The target was an ArsR/SmtB family transcription factor from an unclassified Campylobacter, with the sequence: MTELLKRISALNDETRIALTAFLIKNGPLCVCDMCRSFDMSQSRISRHLKILKEANLLKVKRVGTWAYYESNMDEELNKLIQSLDIPTPEFIQEEG

The starting design was an 83-residue minibinder with the sequence: QSLEAYMQEVFEEARELARRLEAAGEGELEDESEDAVMAFLMNGPRELQAIGNGLFQAMMEDDPEEKKEILDMAEALIREQLQ

Here is the predicted structure of the unmutated complex.
């Protein structure tokens, strides 16, 4: 119950819905990819990611100084988020 | 607070690296803020991106032992670039 309330609160934000949809489609991604694609500062992305992580909607894997974020939602919630058809930015892939 | 002071020191080293790279024509540093320094590094080649991501992860990390670990790695990478 408390966890469900946290998840609902975390998803009650257009930017956070867009971020979760983006990660479902393109994840796992580092913060660079998200900042670039959403054209947002690290501080703004950090706030949203922290809220989503605390609600257990994201998982993070760390390799050295790199951290990769991906969706931590069950299949039903993933489908629900994708069905909202919320506009997300194009994934701006870095040329290697 | 000691860990916070260490993090501020590592950010200052990253800031110095960014200033040197800007002087060498390797990008544009908008200001001296933490966001600007991280953005500068994250817009650079992969070696600089590793530093920027490390600083970001250190800021996000609440566990002091993990935060220190991340900072140690970031500082080592910064020193590598400054050499």

The site combined helical and strand surfaces of the target. Its helices presented the nonpolar V31, C32 and L49 beside the polar Q42, S43, S46 and K50, while its strands and their connecting loop supplied R62, G64, T65, W66, A67 and Y69. Binder helix 2 lay against the helical part, helix 4 met the target's R62 and G64, and helix 3 spanned both surfaces.

All structures and binding outcomes described here were computed, not measured. Each variant was built from, and compared with, the best design so far, called the working design.

For the binder carrying M42K/E66F, the predicted association was strongly disfavored relative to the starting design. Binder M42 had rested against the target's V31, C32 and Q42, and binder E66 had formed a salt bridge with target R62. The variant could not be placed reliably on the target. A charge in a largely nonpolar patch and the removal of an ion pair were both plausible causes, but their effects could not be separated.

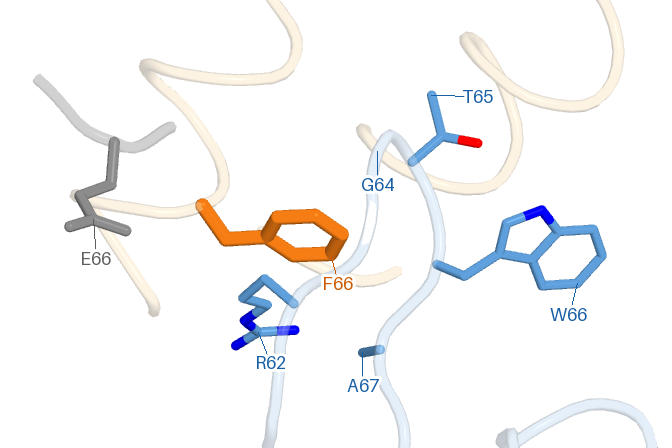
The E66F replacement near target R62 and W66, with the old side chain in gray, the new one in orange and target residues in blue. Dashes in these pictures mark polar contacts in a single prediction; the text goes by what most predictions agree on, which may be fewer bonds.

Relative to the working design, Q49Y/I70Y greatly weakened the modelled association. Binder Q49, on helix 3, had lain against target W66, and binder I70, on helix 4, against target R62. No dependable binding geometry emerged with the two tyrosines, so it could only be inferred that one or both rings were too bulky for these positions.

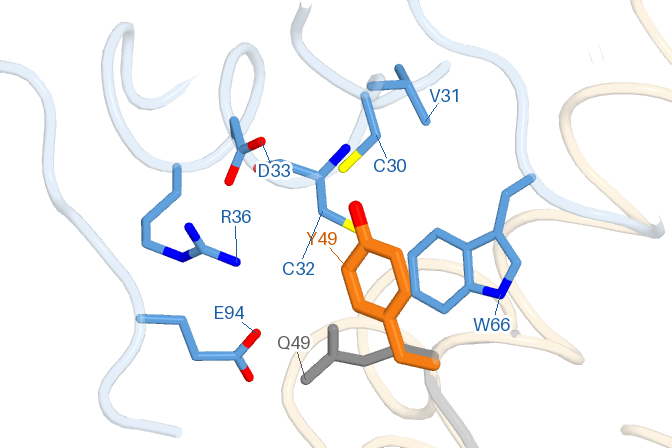
Q49Y, with the variant laid onto the earlier design's pose, near target C32, W66 and E94.

N53E/F56W was predicted to make a much looser binder, and left its position on the target uncertain. Binder N53 had contacted target W66, while binder F56 had nestled among the target's V31, Q42, S46 and L49. The larger indole may have overfilled that space, or the new carboxylate may have been poorly accommodated beside the target's tryptophan.

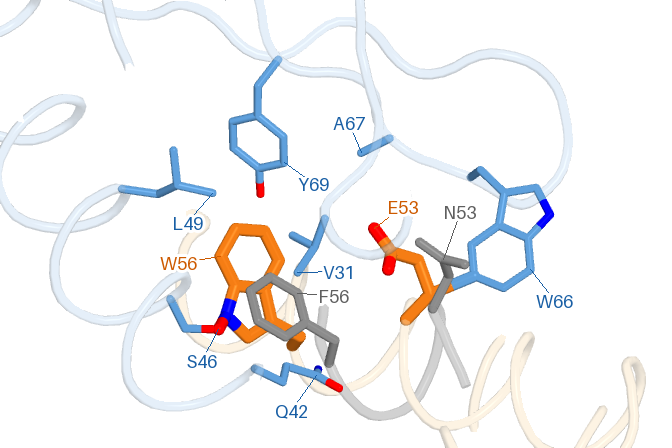
F56W and N53E among target V31, Q42, S46, L49 and W66.

Against the target, the N53S/L77M variant was computed to perform worse than the working design. Binder residue 53 exchanged its contact with target W66 for a hydrogen bond to target Q42, and residue 77 lost a marginal contact with target T65. The binder also shifted: its D35 left target S43 to pair with target K50, and its M42 left target V31 and met the target's S43 and S46. The new contacts apparently did not compensate for the old arrangement.

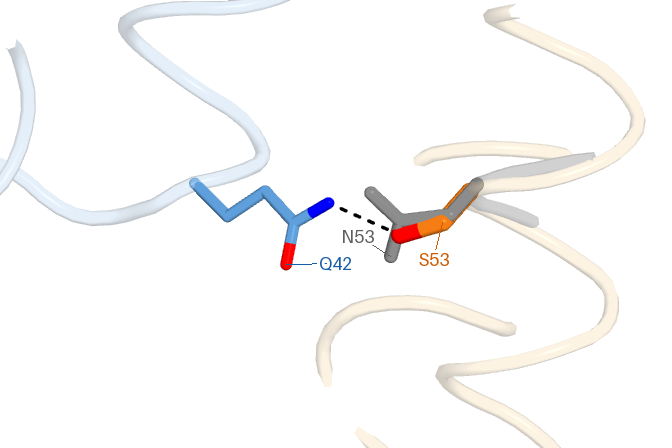
N53S beside target Q42, with the old binder laid onto the new pose.

With N43A, the predicted association was on par with that of the working design. Although binder position 43 adjoined the interface residue M42 on helix 2, neither asparagine nor alanine made a consistent contact with the target, which probably explained the tolerance. The replacement was not retained.

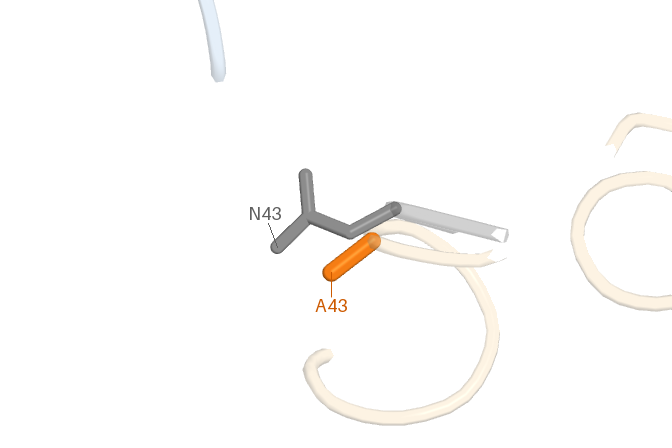
N43A on the binder, with no target residue close enough to be drawn.

M38Q/N53L sharply weakened the computed association. Binder M38 had leaned on target Q42, and binder N53 on target W66, but the variant gave no trustworthy complex. Glutamine made a nonpolar contact residue polar, whereas leucine removed a polar amide. Either change could have been responsible, even though both roughly preserved side-chain size.

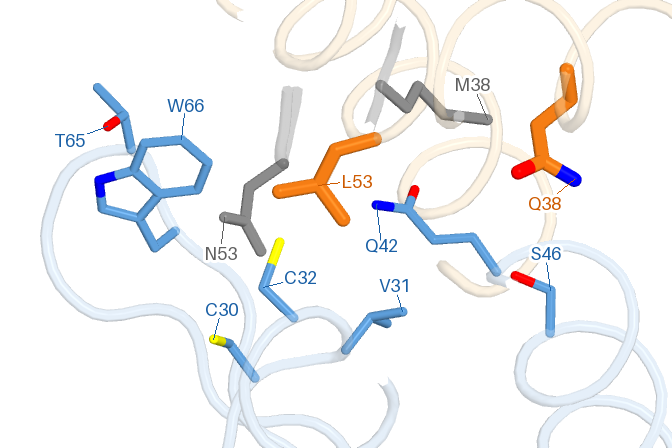
N53L and M38Q with target V31, C32, Q42 and W66.

M42L was predicted to make a tighter binder, and this variant became the working design. The leucine kept the contacts with target V31 and C32, though not the one with Q42. Elsewhere, binder D35 gained a hydrogen bond to target Q42, binder Q49 reached target C32, and binder G54 formed a backbone-to-backbone hydrogen bond with target T65, while binder Q57 lost its bond to target Y69. A shorter, branched side chain may have preserved the hydrophobic contact while letting the neighboring helix settle more closely.

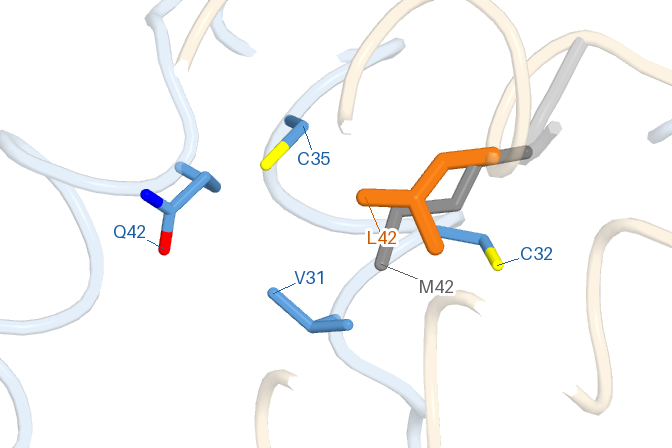
M42L beside target V31, C32, C35 and Q42.

The M59K variant performed worse than the working design in the prediction and was set aside. Binder M59, on helix 3, had only grazed the target's Q42 and K50, and the lysine grazed K50 alone. Binder L42 regained target Q42, and binder Q57 returned to target Y69 while losing its interactions with the target's R62 and T65 backbone. Those losses, or the proximity of two positive charges, may have mattered, but the faint direct contacts offered no firm explanation.

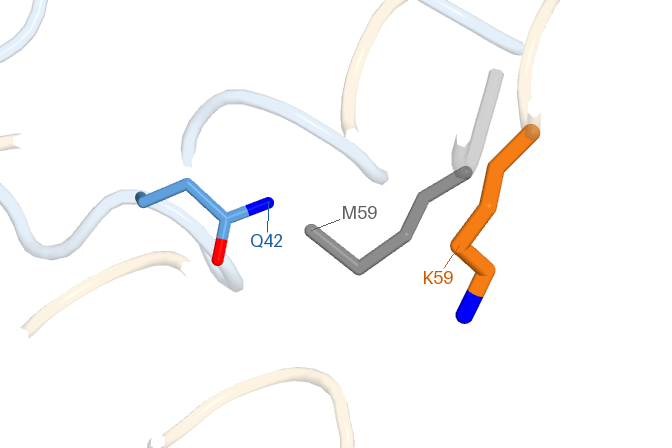
M59K shown with target Q42.

For the binder carrying F56Y/Q57N, association was predicted to be heavily disfavored. Binder F56 had been surrounded by the target's V31, Q42, S46, L49 and Y69. Binder Q57 had contacted the target's R62 and A67, with hydrogen bonds to R62 and the T65 backbone. The variant lacked a well-defined placement, leaving open whether the added hydroxyl, the shorter reach of asparagine or both were at fault.

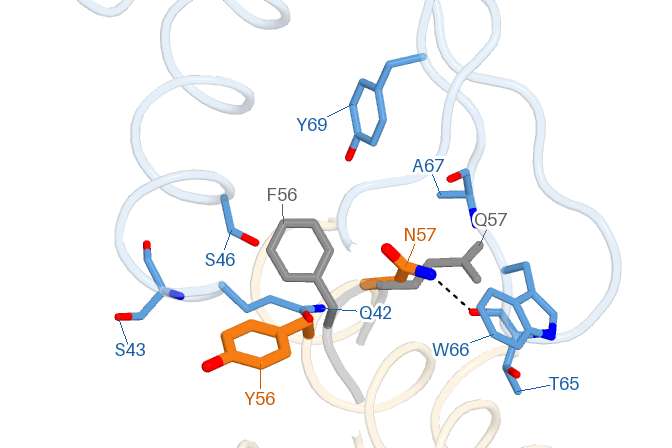
F56Y and Q57N near target Q42, S46, T65, A67 and Y69.

Relative to the working design, M59K/M73E strengthened the predicted association, and both replacements were carried forward. On helix 4, binder E73 kept the methionine's contact with target G64 and added a salt bridge to target R62, whereas binder K59 made no lasting contact. Binder L42 picked up target Q42, the backbone of binder D35 bonded to that same glutamine, and binder Q57 bonded to target Y69. In exchange, binder D35 lost target S43 and binder F56 lost target Y69. Because M59K alone had been unfavorable in the same background, the gain was attributable to M73E, probably through its pairing with the arginine.

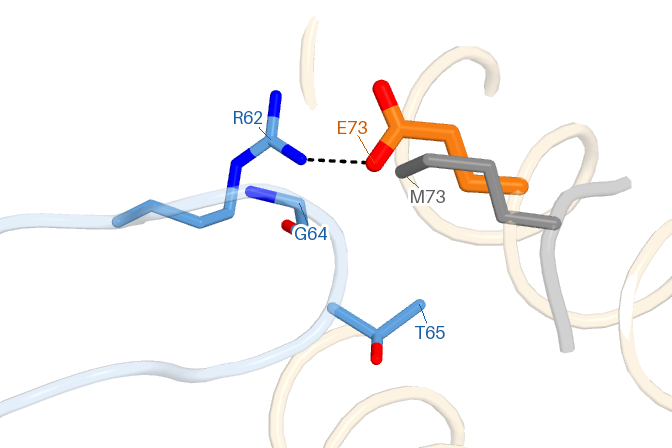
M73E beside target R62, G64 and T65.

R20A was expected to leave binding neither tighter nor looser, and it was not adopted. Binder position 20 lay on helix 1, away from the interface, and neither side chain engaged the target consistently. Removing this charge therefore appeared to matter little for recognition.

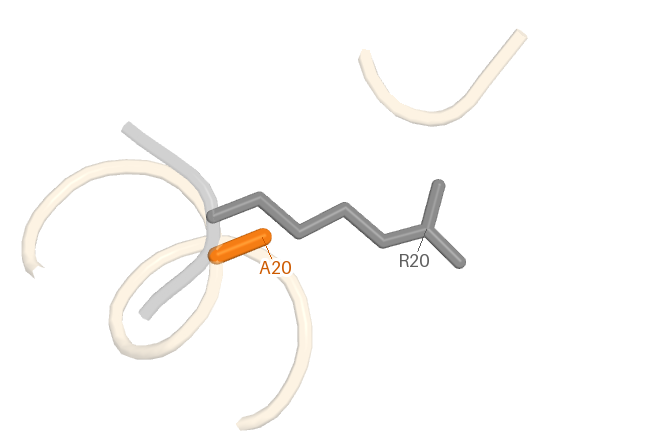
R20A on the binder, with no target residue near enough to appear.

The N53E/D62E variant was computed to perform far worse than the working design. Binder N53 had lain against target W66, and binder D62, in a loop, had paired with target K50 while sitting near the like-charged target E54. No reliable complex was obtained. A second large loss involving N53E cast suspicion on a carboxylate at position 53, although the longer acid at position 62 could also have contributed.

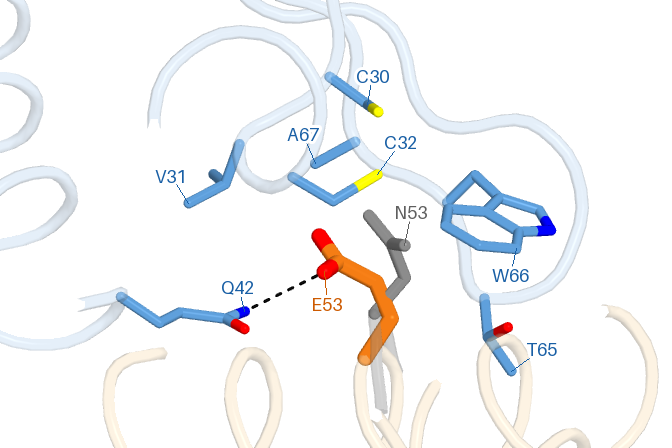
N53E among target V31, C32, Q42, T65 and W66.

With R46K/L77K, the modelled association was strongly disfavored. Binder R46 had rested on target W66, but the lysine only brushed that ring and target E94. Binder residue 77 stayed against target T65 as either leucine or lysine. A flat guanidinium group can lie along an indole in a way that an ammonium group cannot, so conserving charge may not have been enough at position 46. The new charge at position 77 may have carried a cost of its own.

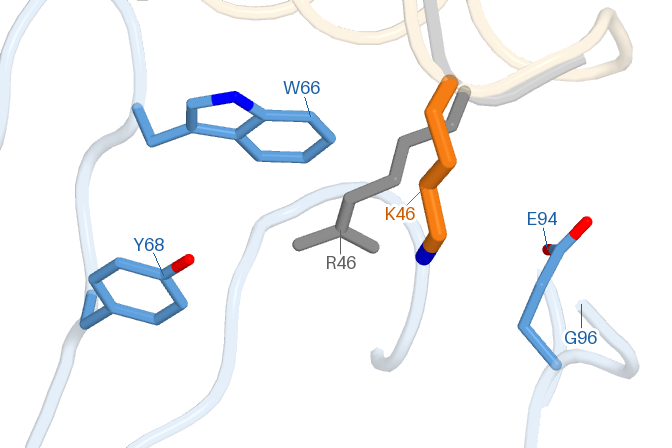
R46K with target W66, Y68, E94 and G96.

On its own, F56Y greatly weakened the predicted association. Binder F56 had fitted among the target's V31, Q42, S46 and L49, and the tyrosine variant could not be positioned with confidence. Since the only difference was a hydroxyl group, the pocket probably lacked either room for it or a suitably placed hydrogen-bond partner. This replacement could also have accounted for the earlier F56Y/Q57N result.

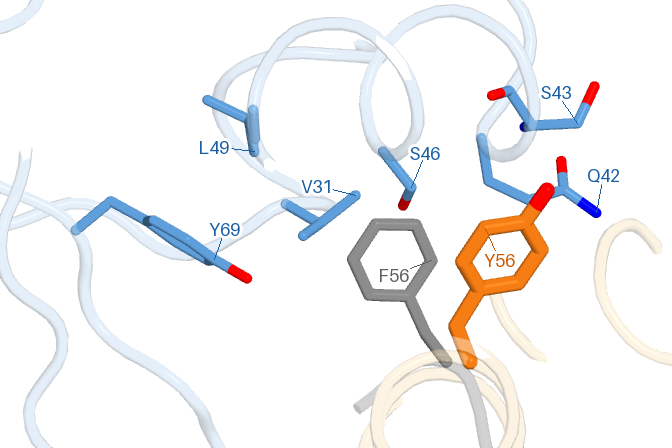
F56Y surrounded by target V31, Q42, S43, S46, L49 and Y69.

I51D was predicted to give a far looser binder, with no convincing bound arrangement. Binder I51 had made only a glancing contact with target T65, too little to explain so large an effect. Aspartate is a poor helix former and is costly to bury, so it may have disturbed helix 3, which carried much of the interface.

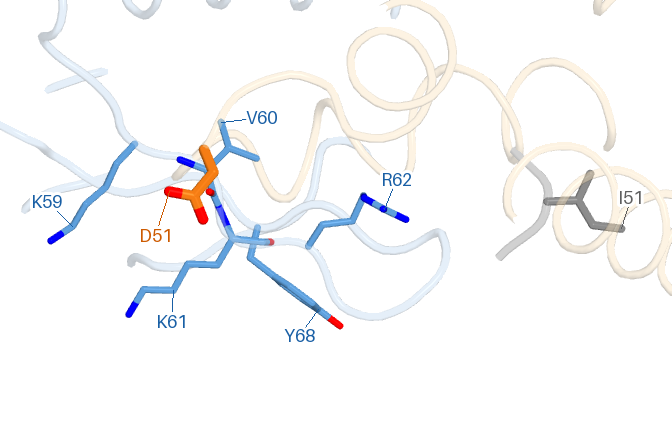
I51D, with the variant laid onto the earlier design's pose, near target K59, V60, K61, R62 and Y68.

Against the target, the Q49R/Q57A variant performed better in the prediction and became the working design. Binder Q49 had contacted the target's C32 and W66 and hydrogen-bonded to its E94. Arginine kept the first two contacts and lay against E94, forming a salt bridge. Binder A57 gave up the glutamine's hydrogen bond to target Y69 and scarcely reached that residue or target A67, while binder F56 regained contact with Y69. The ion pair was a plausible source of the gain, but the smaller residue at position 57 may also have helped, and neither replacement was tested alone.

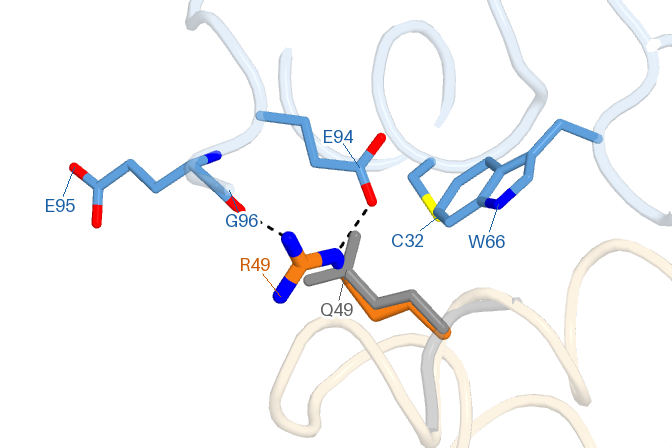
Q49R beside target C32, W66, E94 and E95.

For the binder carrying D35Y, the computed association was disfavored relative to the working design. The side chain of binder D35, on helix 2, had hydrogen-bonded to target Q42. Tyrosine instead bonded to Q42 through its backbone and lay against the target's Q42 and S43. The added surface apparently suited this polar patch less well than a small carboxylate had.

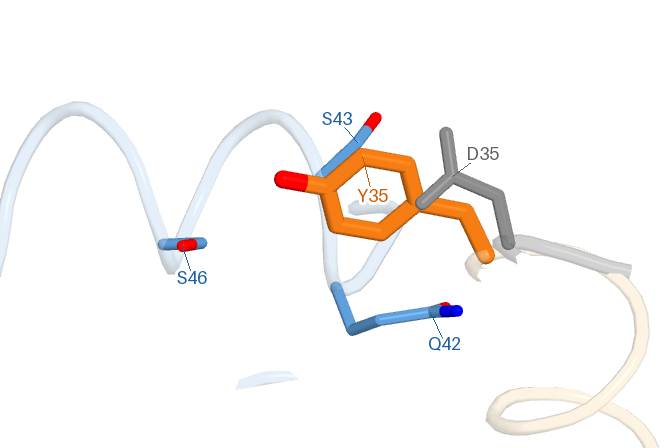
D35Y next to target Q42, S43 and S46.

The best design overall carried M42L/Q49R/Q57A/M59K/M73E. Its interface was modelled with confidence, and its predicted association was far better than that of the starting design.

Its sequence was: QSLEAYMQEVFEEARELARRLEAAGEGELEDESEDAVMAFLLNGPRELRAIGNGLFAAKMEDDPEEKKEILDEAEALIREQLQ

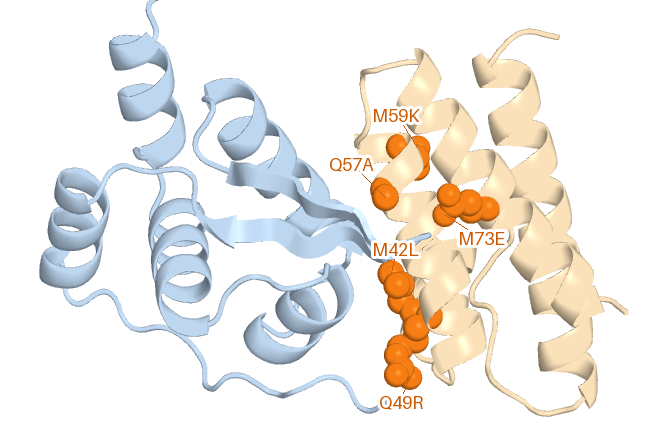
The whole final complex, with the target in pale blue, the binder in pale orange and the side chains that differ from the start as orange spheres.

Taken together, the predictions favored a binder with closely fitted nonpolar contacts and complementary charges around them. Against the target's helices, they favored phenylalanine at binder position 56, among V31, Q42, S46, L49 and the nearby strand residue Y69, and leucine at binder position 42, against target V31 and C32. Binder M38 and M60 extended this surface, and aspartate was preferred to tyrosine at position 35 as a partner for target Q42. Binder R46, R49, A50 and N53 enclosed target W66, while binder A50 and G54 offered backbone hydrogen bonds to target T65, with binder L77 alongside. The favored charge pattern placed binder R49 opposite target E94, accompanied by alanine at position 57, and binder E66, E69 and E73 around target R62.

The clearest replacements to avoid were tyrosine at binder position 56 and aspartate at position 51. Every variant that replaced binder N53 was also disfavored, as were those with lysine at positions 42, 46 or 77 or aromatic rings at 49, 66 or 70, although each of these came paired with another change. Lysine at position 59 was carried along without evidence of a benefit of its own, and alanine at the noncontacting positions 20 and 43 made no appreciable difference to predicted binding.